# Mutating a minibinder against a Vibrio putative quinol monooxygenase

The target was a putative quinol monooxygenase from Vibrio.

Target sequence: MTTKTVVARIYANSKHTKLVEKSLQKLSQKVLNKEPGVLEYRLHRDSEIPNLYVMIESYENEEAFQHHLNTEHLKIFQKEIEGKLEELSWRELTPV

Starting binder sequence: SEAVIKEYPKELQDKVRALVAELRPKVKAGETSNDDAAQEVVDFVQDYFAEHPELKGLGTTPLILAALQLLFGGGGNVTIRFPRQN

In silico complex, binder last:
């Protein structure tokens, strides 16, 4: 069983940065409070780009990650940020 | 992912699944990049919702991300951009 690590970058539209940040904070709280198998879910702001957020995510295994992708609170977050992002990206990583 | 897609009208579900099925072999063959394939999904869903404003409350973003999950199997390295909407 291999730990799943994901780095997500959320580039908010400058008009909506505060709303996107609040939605990300709320999502983080629900992930940590409700999802078994989440080892890390920590929200960061980029040190140079004020509307760029980075989520550092770690899951015990693939099953925990797949569960996260199907949660109601993630879907609610996705609807809340509709139309408020310039760019979204993610990278899957393996610990060494 | 399939659970999210099932919340949308059947015609839209069928079109999204067809698009994913078309794109998946092209990505595997190197004929399109992950980013380009993902952007086709974004564009299709946004165009569909533009023609069907009654669907607005369901949201484009959950469907887009569920479709990308189906396309890439939940992994991969992807960047998507959203055209200016307002």
């Amino acid at each position: 069983m291999t730990t799943k690590t994901v780095v997500a970058r959320i580039y908010a539209n400058s008009k909506h940065t505060k709303l996107v940040e609040k939605s990300l904070q709320k999502l983080s709280q629900k992930v940590l409070n409700k999802e078994p198998g989440v080892l890390e879910y920590r929200l960061h702001r980029d040190s140079e780009i004020p509307n760029l957020y980075v989520m550092i995510e770690s899951y015990e295994n693939e099953e925990a990650f797949q569960h996260h992708l199907n949660t109601e609170h993630l879907k609610i977050f996705q609807k809340e940020i509709e139309g408020k992002l310039e760019e979204l990206s993610w990278r899957e990583l393996t610990p060494v | 992912s399939e659970a999210v897609i099932k919340e949308y009208p059947k015609e839209l579900q069928d079109k999204v699944r067809a698009l994913v099925a078309e794109l998946r072999p092209k990505v595997k063959a190197g004929e399109t990049s992950n980013d380009d394939a993902a952007q086709e999904v974004v564009d299709f869903v946004q165009d569909y919702f533009a023609e069907h404003p009654e669907l607005k409350g369901l949201g484009t973003t959950p469907l887009i991300l569920a479709a990308l999950q189906l396309l890439f199997g939940g992994g991969g390295n992807v960047t998507i951009r959203f055209p200016r909407q307002n």

All structures and binding effects here were computed predictions, not measurements.

## 1. Asn77 to Met

With binder Asn77 changed to Met, predicted binding was poorer than for the starting design. Both side chains rested against target Arg91, but Met could not keep the hydrogen bond to the backbone of target Glu92. That loss, along with bonds lost elsewhere to target Gln66 and Asn70, probably explained the decline. The mutation was dropped.

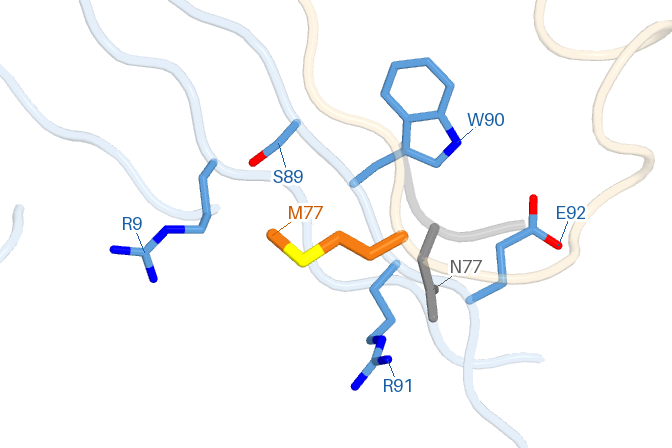
Binder Asn77 (gray) to Met (orange), with target Trp90, Arg91 and Glu92 (blue). Each close-up shows one of several predicted models, with close polar atoms joined by dashes; the discussion ignores those that don't recur across predictions.

## 2. Lys10 to Glu, Gly75 to Asn, Arg84 to Lys

This candidate was expected to bind about as well as the best design so far. Binder Asn75 gained a backbone hydrogen bond to target Glu92, and binder Lys84 a salt bridge to target Glu86, while position 10 made no lasting contact. The added loop contacts brought no net benefit, and the mutations were not kept.

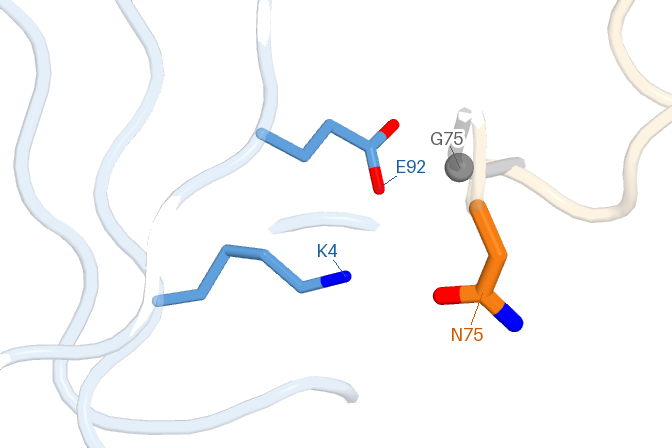
Binder Gly75 to Asn, with target Lys4 and Glu92.

## 3. Arg81 to His

Looked at Arg81 to His. Predicted call: binding essentially unchanged. His lay against target Glu87 in place of the salt bridge, suggesting that this charge pair was dispensable. The starting design stayed.

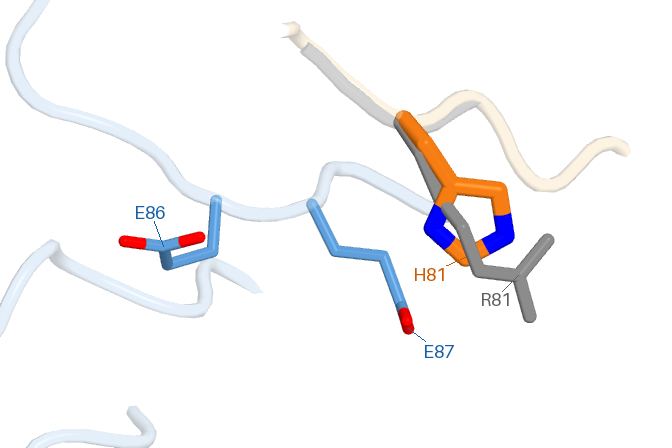
Binder Arg81 to His, with target Glu86 and Glu87.

## 4. Thr61 to Val

Bearing Thr61 to Val, the binder was predicted to bind more strongly. In the binder's fifth helix, Thr had touched target Gln78 and hydrogen-bonded to target Glu82. Val gave up the side-chain bond, kept the backbone one, and packed against target Gln78, Ile81 and Glu82. A methyl in place of the hydroxyl probably suited this partly nonpolar patch. The candidate became the best design so far.

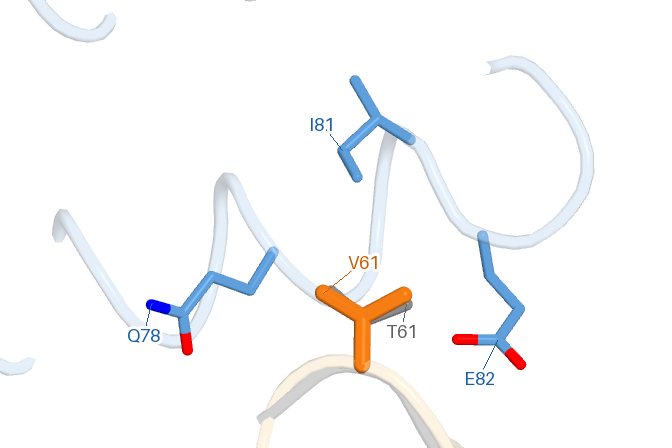
Binder Thr61 to Val, with target Gln78, Ile81 and Glu82.

## 5. Gly59 to Pro

With Gly59 changed to Pro, predicted binding was comparable. The loop Gly had only grazed target Glu82, whereas the Pro ring leaned on target Lys79, apparently to little effect. It was not carried forward.

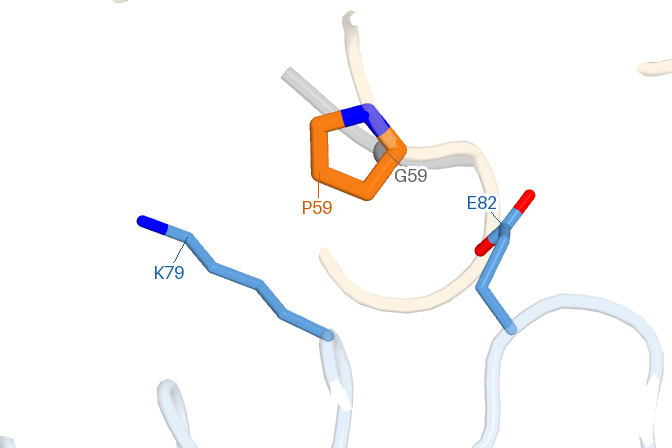
Binder Gly59 to Pro, with target Lys79 and Glu82.

## 6. Leu65 to Tyr, Gly73 to Tyr, Val78 to Tyr

This candidate was expected to bind less tightly and was set aside. Binder Leu65 had packed against target Gln78, Leu88 and Trp90, of which Tyr retained only Gln78. Binder Tyr73 lost the backbone bond to target Gln66, while binder Tyr78 preserved the strand pairing with target Trp90. Lost hydrophobic packing was a plausible cause, though no mutation was isolated.

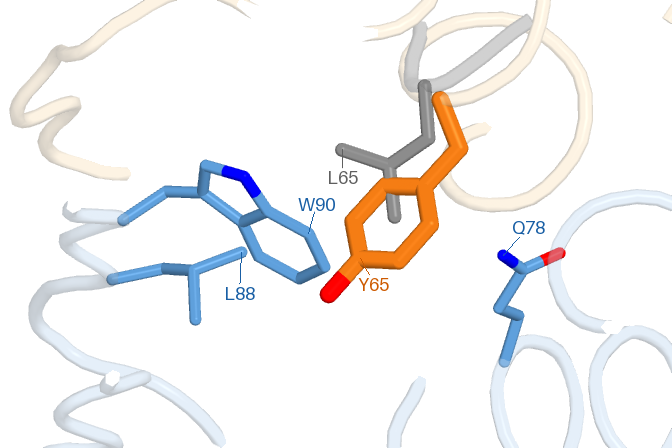
Binder Leu65 to Tyr, with target Gln78, Leu88 and Trp90.

## 7. Pro62 to Asp, Gln69 to Glu, Phe82 to Met

Looked at these mutations together. Predicted call: reduced binding, so none was kept. Binder Asp62 added a salt bridge to target Lys79, and binder Glu69 still touched target Leu69. However, Met82 lost the ring's contacts with target Glu87 and Leu88, and neighboring Arg81 also let go of Glu87. These losses along the binder's strand may have outweighed the new polar contacts.

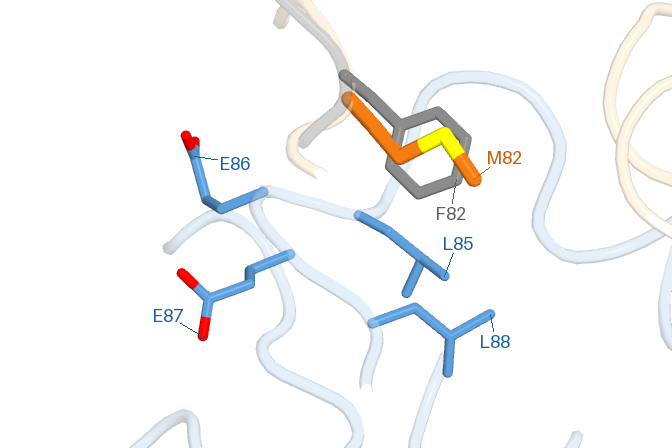
Binder Phe82 to Met, with target Leu85, Glu86, Glu87 and Leu88.

## 8. Gly76 to Asn

Bearing Gly76 to Asn, the binder was predicted to bind less strongly. This residue's backbone hydrogen bond moved from target Glu92 to Trp90, while binder Gly75 made the opposite switch. The loop may have needed glycine's flexibility at position 76 to sit well. Gly stayed.

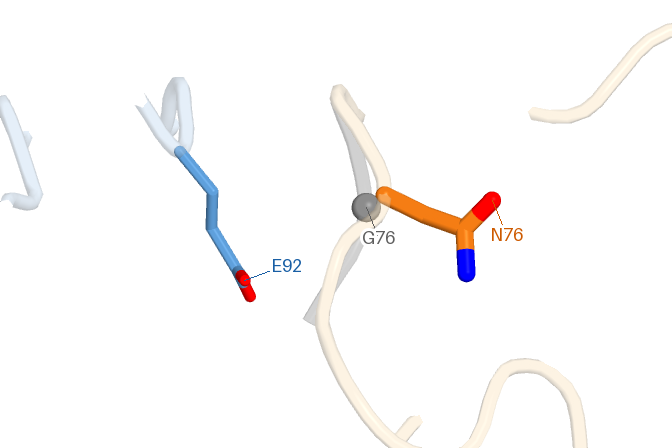
Binder Gly76 to Asn, with target Glu92.

## 9. Leu65 to Arg

With Leu65 changed to Arg, predicted binding was poorer, and the mutation was discarded. Arg still reached target Trp90 from the fifth helix but lost target Gln78 and Leu88. A charged group was probably ill suited to this largely hydrophobic patch.

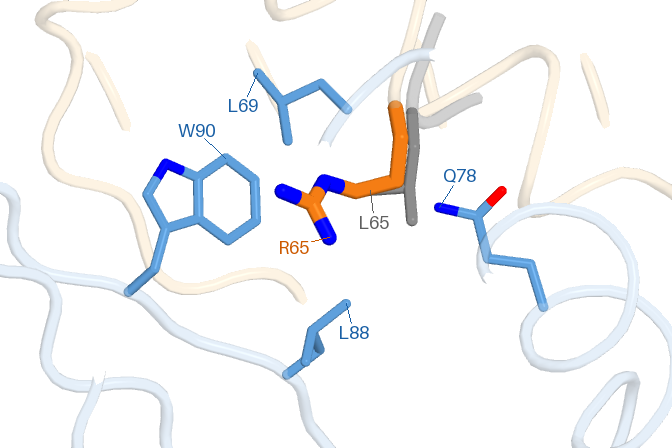
Binder Leu65 to Arg, with target Leu69, Gln78, Leu88 and Trp90.

## 10. Ser1 to Asn, Val61 to Lys, Ile80 to Asn

This candidate was expected to bind far less tightly and was dropped. It could not be placed reliably on the target, so its contacts were unknown. Previously, binder Ser1 had hydrogen-bonded to target Asn70, while Val61 and Ile80 had covered target Ile81 and Leu88, respectively. Making those hydrophobic side chains charged or polar may have undermined the interface.

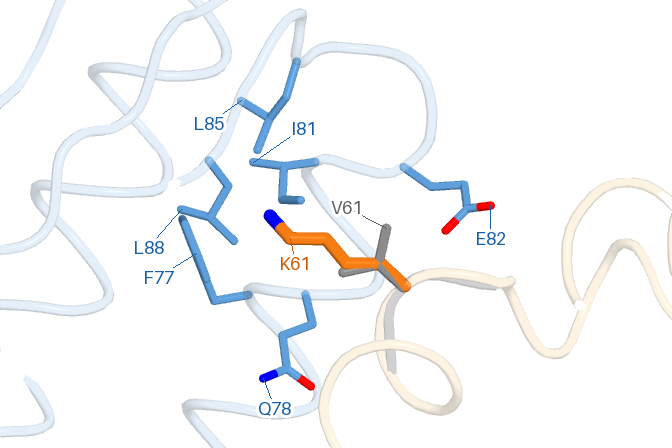
Binder Val61 to Lys, overlaid on the earlier design's pose, with target Gln78, Ile81, Glu82 and Leu88.

## 11. Ser1 to Leu, Gly57 to Asp, Val61 to Asn

Looked at this combination. Predicted call: greatly reduced binding, so it was not kept. Binder Leu1 held target Asn70 through its backbone, and position 57 still only brushed target Lys79. Asn61 no longer packed against target Ile81 and Glu82, and binder Leu65 lost target Leu88. This again suggested a nonpolar preference at position 61, without isolating it.

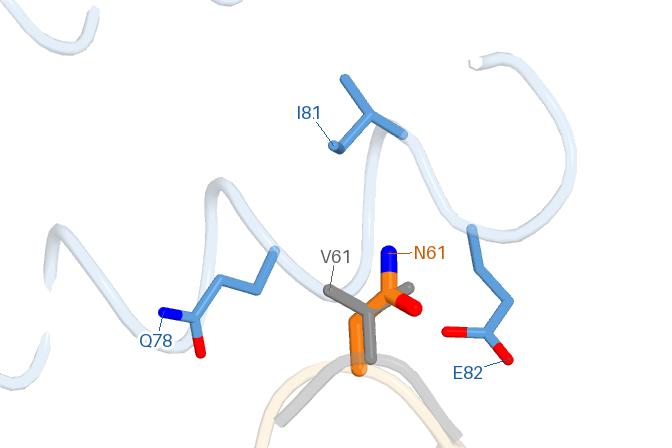
Binder Val61 to Asn, with target Gln78, Ile81 and Glu82.

## 12. Phe82 to Ile

Bearing Phe82 to Ile, the binder was predicted to bind less strongly. Ile kept the backbone pairing with target Glu86 and contact with target Leu88, but lost target Leu85 and Glu87. Hydrophobicity alone seemed insufficient without the ring's reach, and Phe stayed.

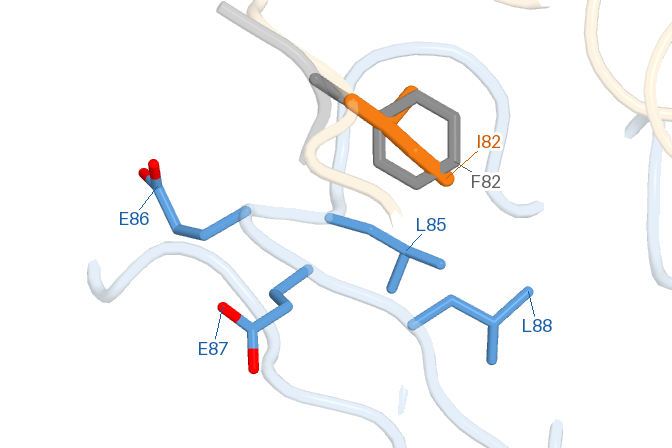
Binder Phe82 to Ile, with target Leu85, Glu86, Glu87 and Leu88.

## 13. Leu65 to Tyr, Gln69 to Glu, Gln85 to Arg

With these mutations made, predicted binding was much poorer, and all were discarded. Binder Glu69 slipped off target Leu69, and binder Arg85 lost the loop contacts with target Gly83 and Lys84. This time Tyr65 kept all of leucine's partners, so lost packing there could not explain the result. The individual contributions remained unresolved.

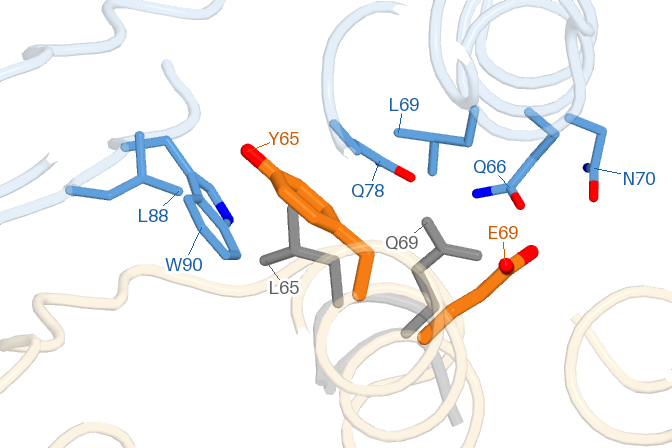
Binder Leu65 to Tyr and Gln69 to Glu, with target Leu69, Gln78, Leu88 and Trp90.

## 14. Glu31 to Ser, Thr60 to Ser, Gly73 to Glu

This candidate was expected to bind about as well as the best design so far and was not adopted. Binder Ser60 lost threonine's packing against target Glu82 but kept the hydrogen bonds, suggesting that the methyl mattered little. Binder Gly74 took over position 73's backbone bond to target Gln66, and position 31 had no persistent contact.

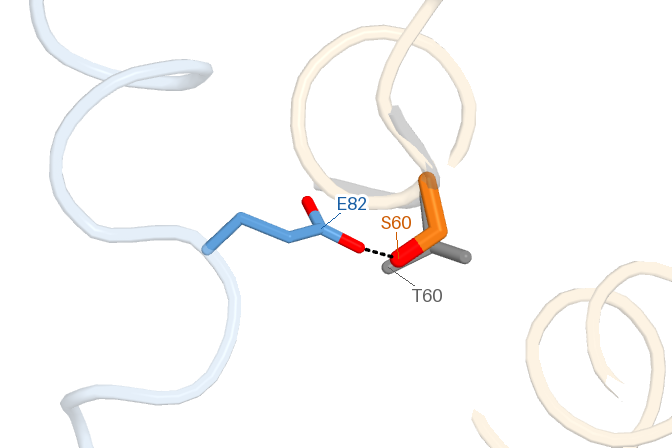
Binder Thr60 to Ser, with target Glu82.

## 15. Val4 to Thr, Leu65 to Met, Gly73 to Asp

Looked at these mutations together. Predicted call: enhanced binding. Binder Thr4, in the first helix, gained contact with target Lys75. Met65, flexible and nonpolar, retained the packing against target Gln78, Leu88 and Trp90. Asp73 ceded the bond with target Gln66 to binder Gly74, and binder Gln69 gained a hydrogen bond to target Asn70. No single mutation could be credited, and all were carried into the new best design so far.

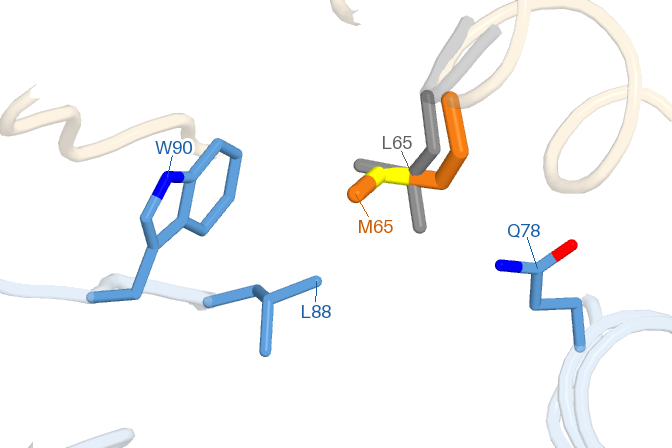
Binder Leu65 to Met, with target Gln78, Leu88 and Trp90.

## 16. Leu58 to Met, Gly76 to Ala, Phe82 to Gln

Bearing these mutations, the binder was predicted to bind far less strongly, and none was kept. Binder Gln82 held the strand pairing but lost all the ring's packing, and Ala76 lost the backbone bond to target Glu92. Position 58 remained marginal beside target Lys79. Earlier single mutations suggested that positions 76 and 82 could both have contributed.

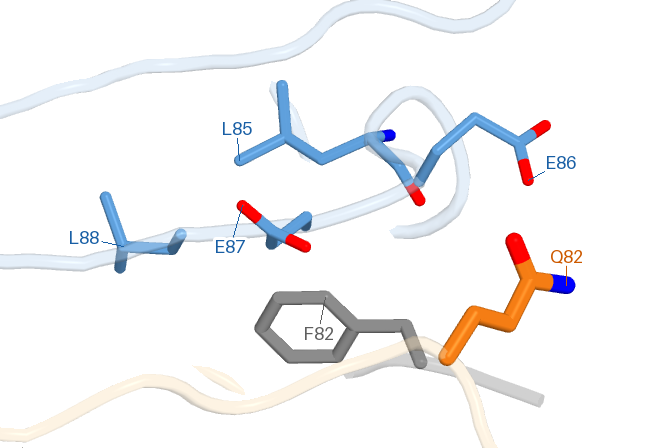
Binder Phe82 to Gln, with target Leu85, Glu86, Glu87 and Leu88.

## 17. Gly75 to Ser

With Gly75 changed to Ser, predicted binding was comparable. The new hydroxyl bonded to target Glu92, which Gly had only skimmed, while binder Thr4 lost target Lys75. As in candidate 2, an extra bond here gave no net gain, perhaps because water competed for it. Gly stayed.

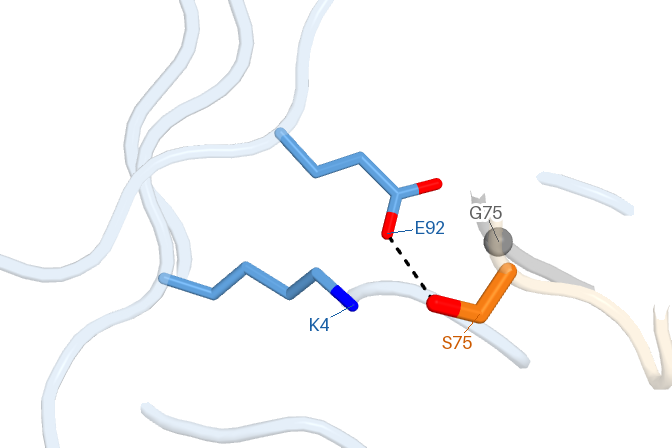
Binder Gly75 to Ser, with target Lys4 and Glu92.

## 18. Phe82 to Asp

The Phe82 to Asp candidate was expected to bind far less tightly and was dropped. Backbone pairing with target Glu86 survived, but packing against target Leu85, Glu87 and Leu88 vanished, and binder Met65 also lost Leu88. The short, negative side chain probably left hydrophobic surface uncovered and may have repelled the target's nearby glutamates.

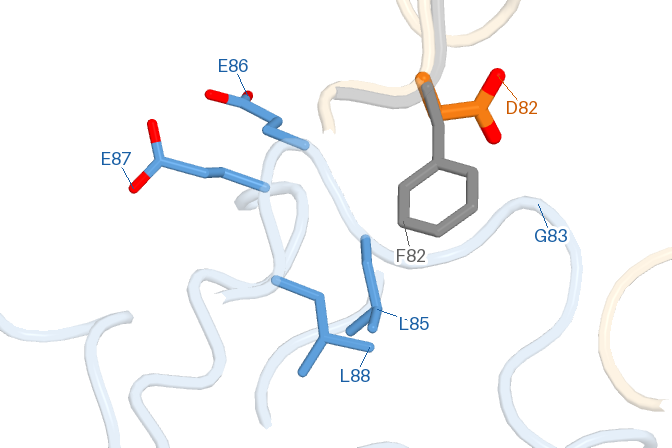
Binder Phe82 to Asp, with target Leu85, Glu86, Glu87 and Leu88.

## The final design and what the predictions favored

Candidate 15 was the overall best, carrying Val4 to Thr, Thr61 to Val, Leu65 to Met and Gly73 to Asp. Its predicted binding was far better than the starting design's, and its interface was modeled with confidence.

Final binder sequence: SEATIKEYPKELQDKVRALVAELRPKVKAGETSNDDAAQEVVDFVQDYFAEHPELKGLGTVPLIMAALQLLFDGGGNVTIRFPRQN

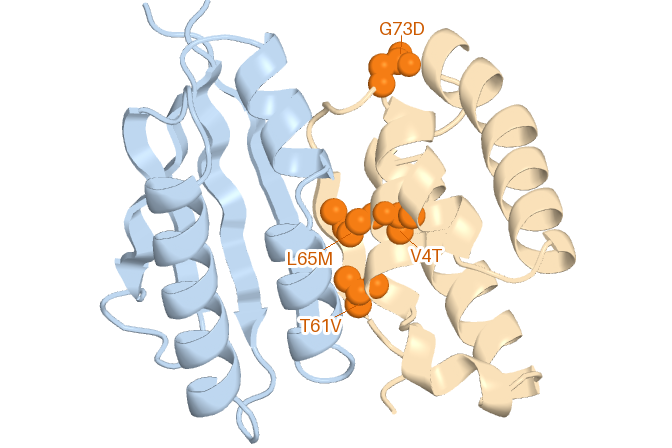
The final complex, with the target pale blue, the binder pale orange and side chains that differ from the start as orange spheres.

The predictions favored a binder strand, through Val78, Ile80 and Phe82, paired with target Trp90, Leu88 and Glu86, beside a helix supplying nonpolar packing. On the binder, they favored Val at 61 against target Ile81, Leu or Met at 65 against target Leu88 and Trp90, and Phe at 82, which outperformed every replacement tried. Around that core, they supported Gly at 76, Asn at 77, and Thr or Ser at 60 bonding to target Glu82.

They disfavored polar or charged side chains at binder positions 61, 65 and 82, although some of that evidence, including all of it for Tyr65, came from combined mutations. Extra hydrogen bonds and salt bridges at the edges offered little predicted benefit and did not make up for lost hydrophobic packing.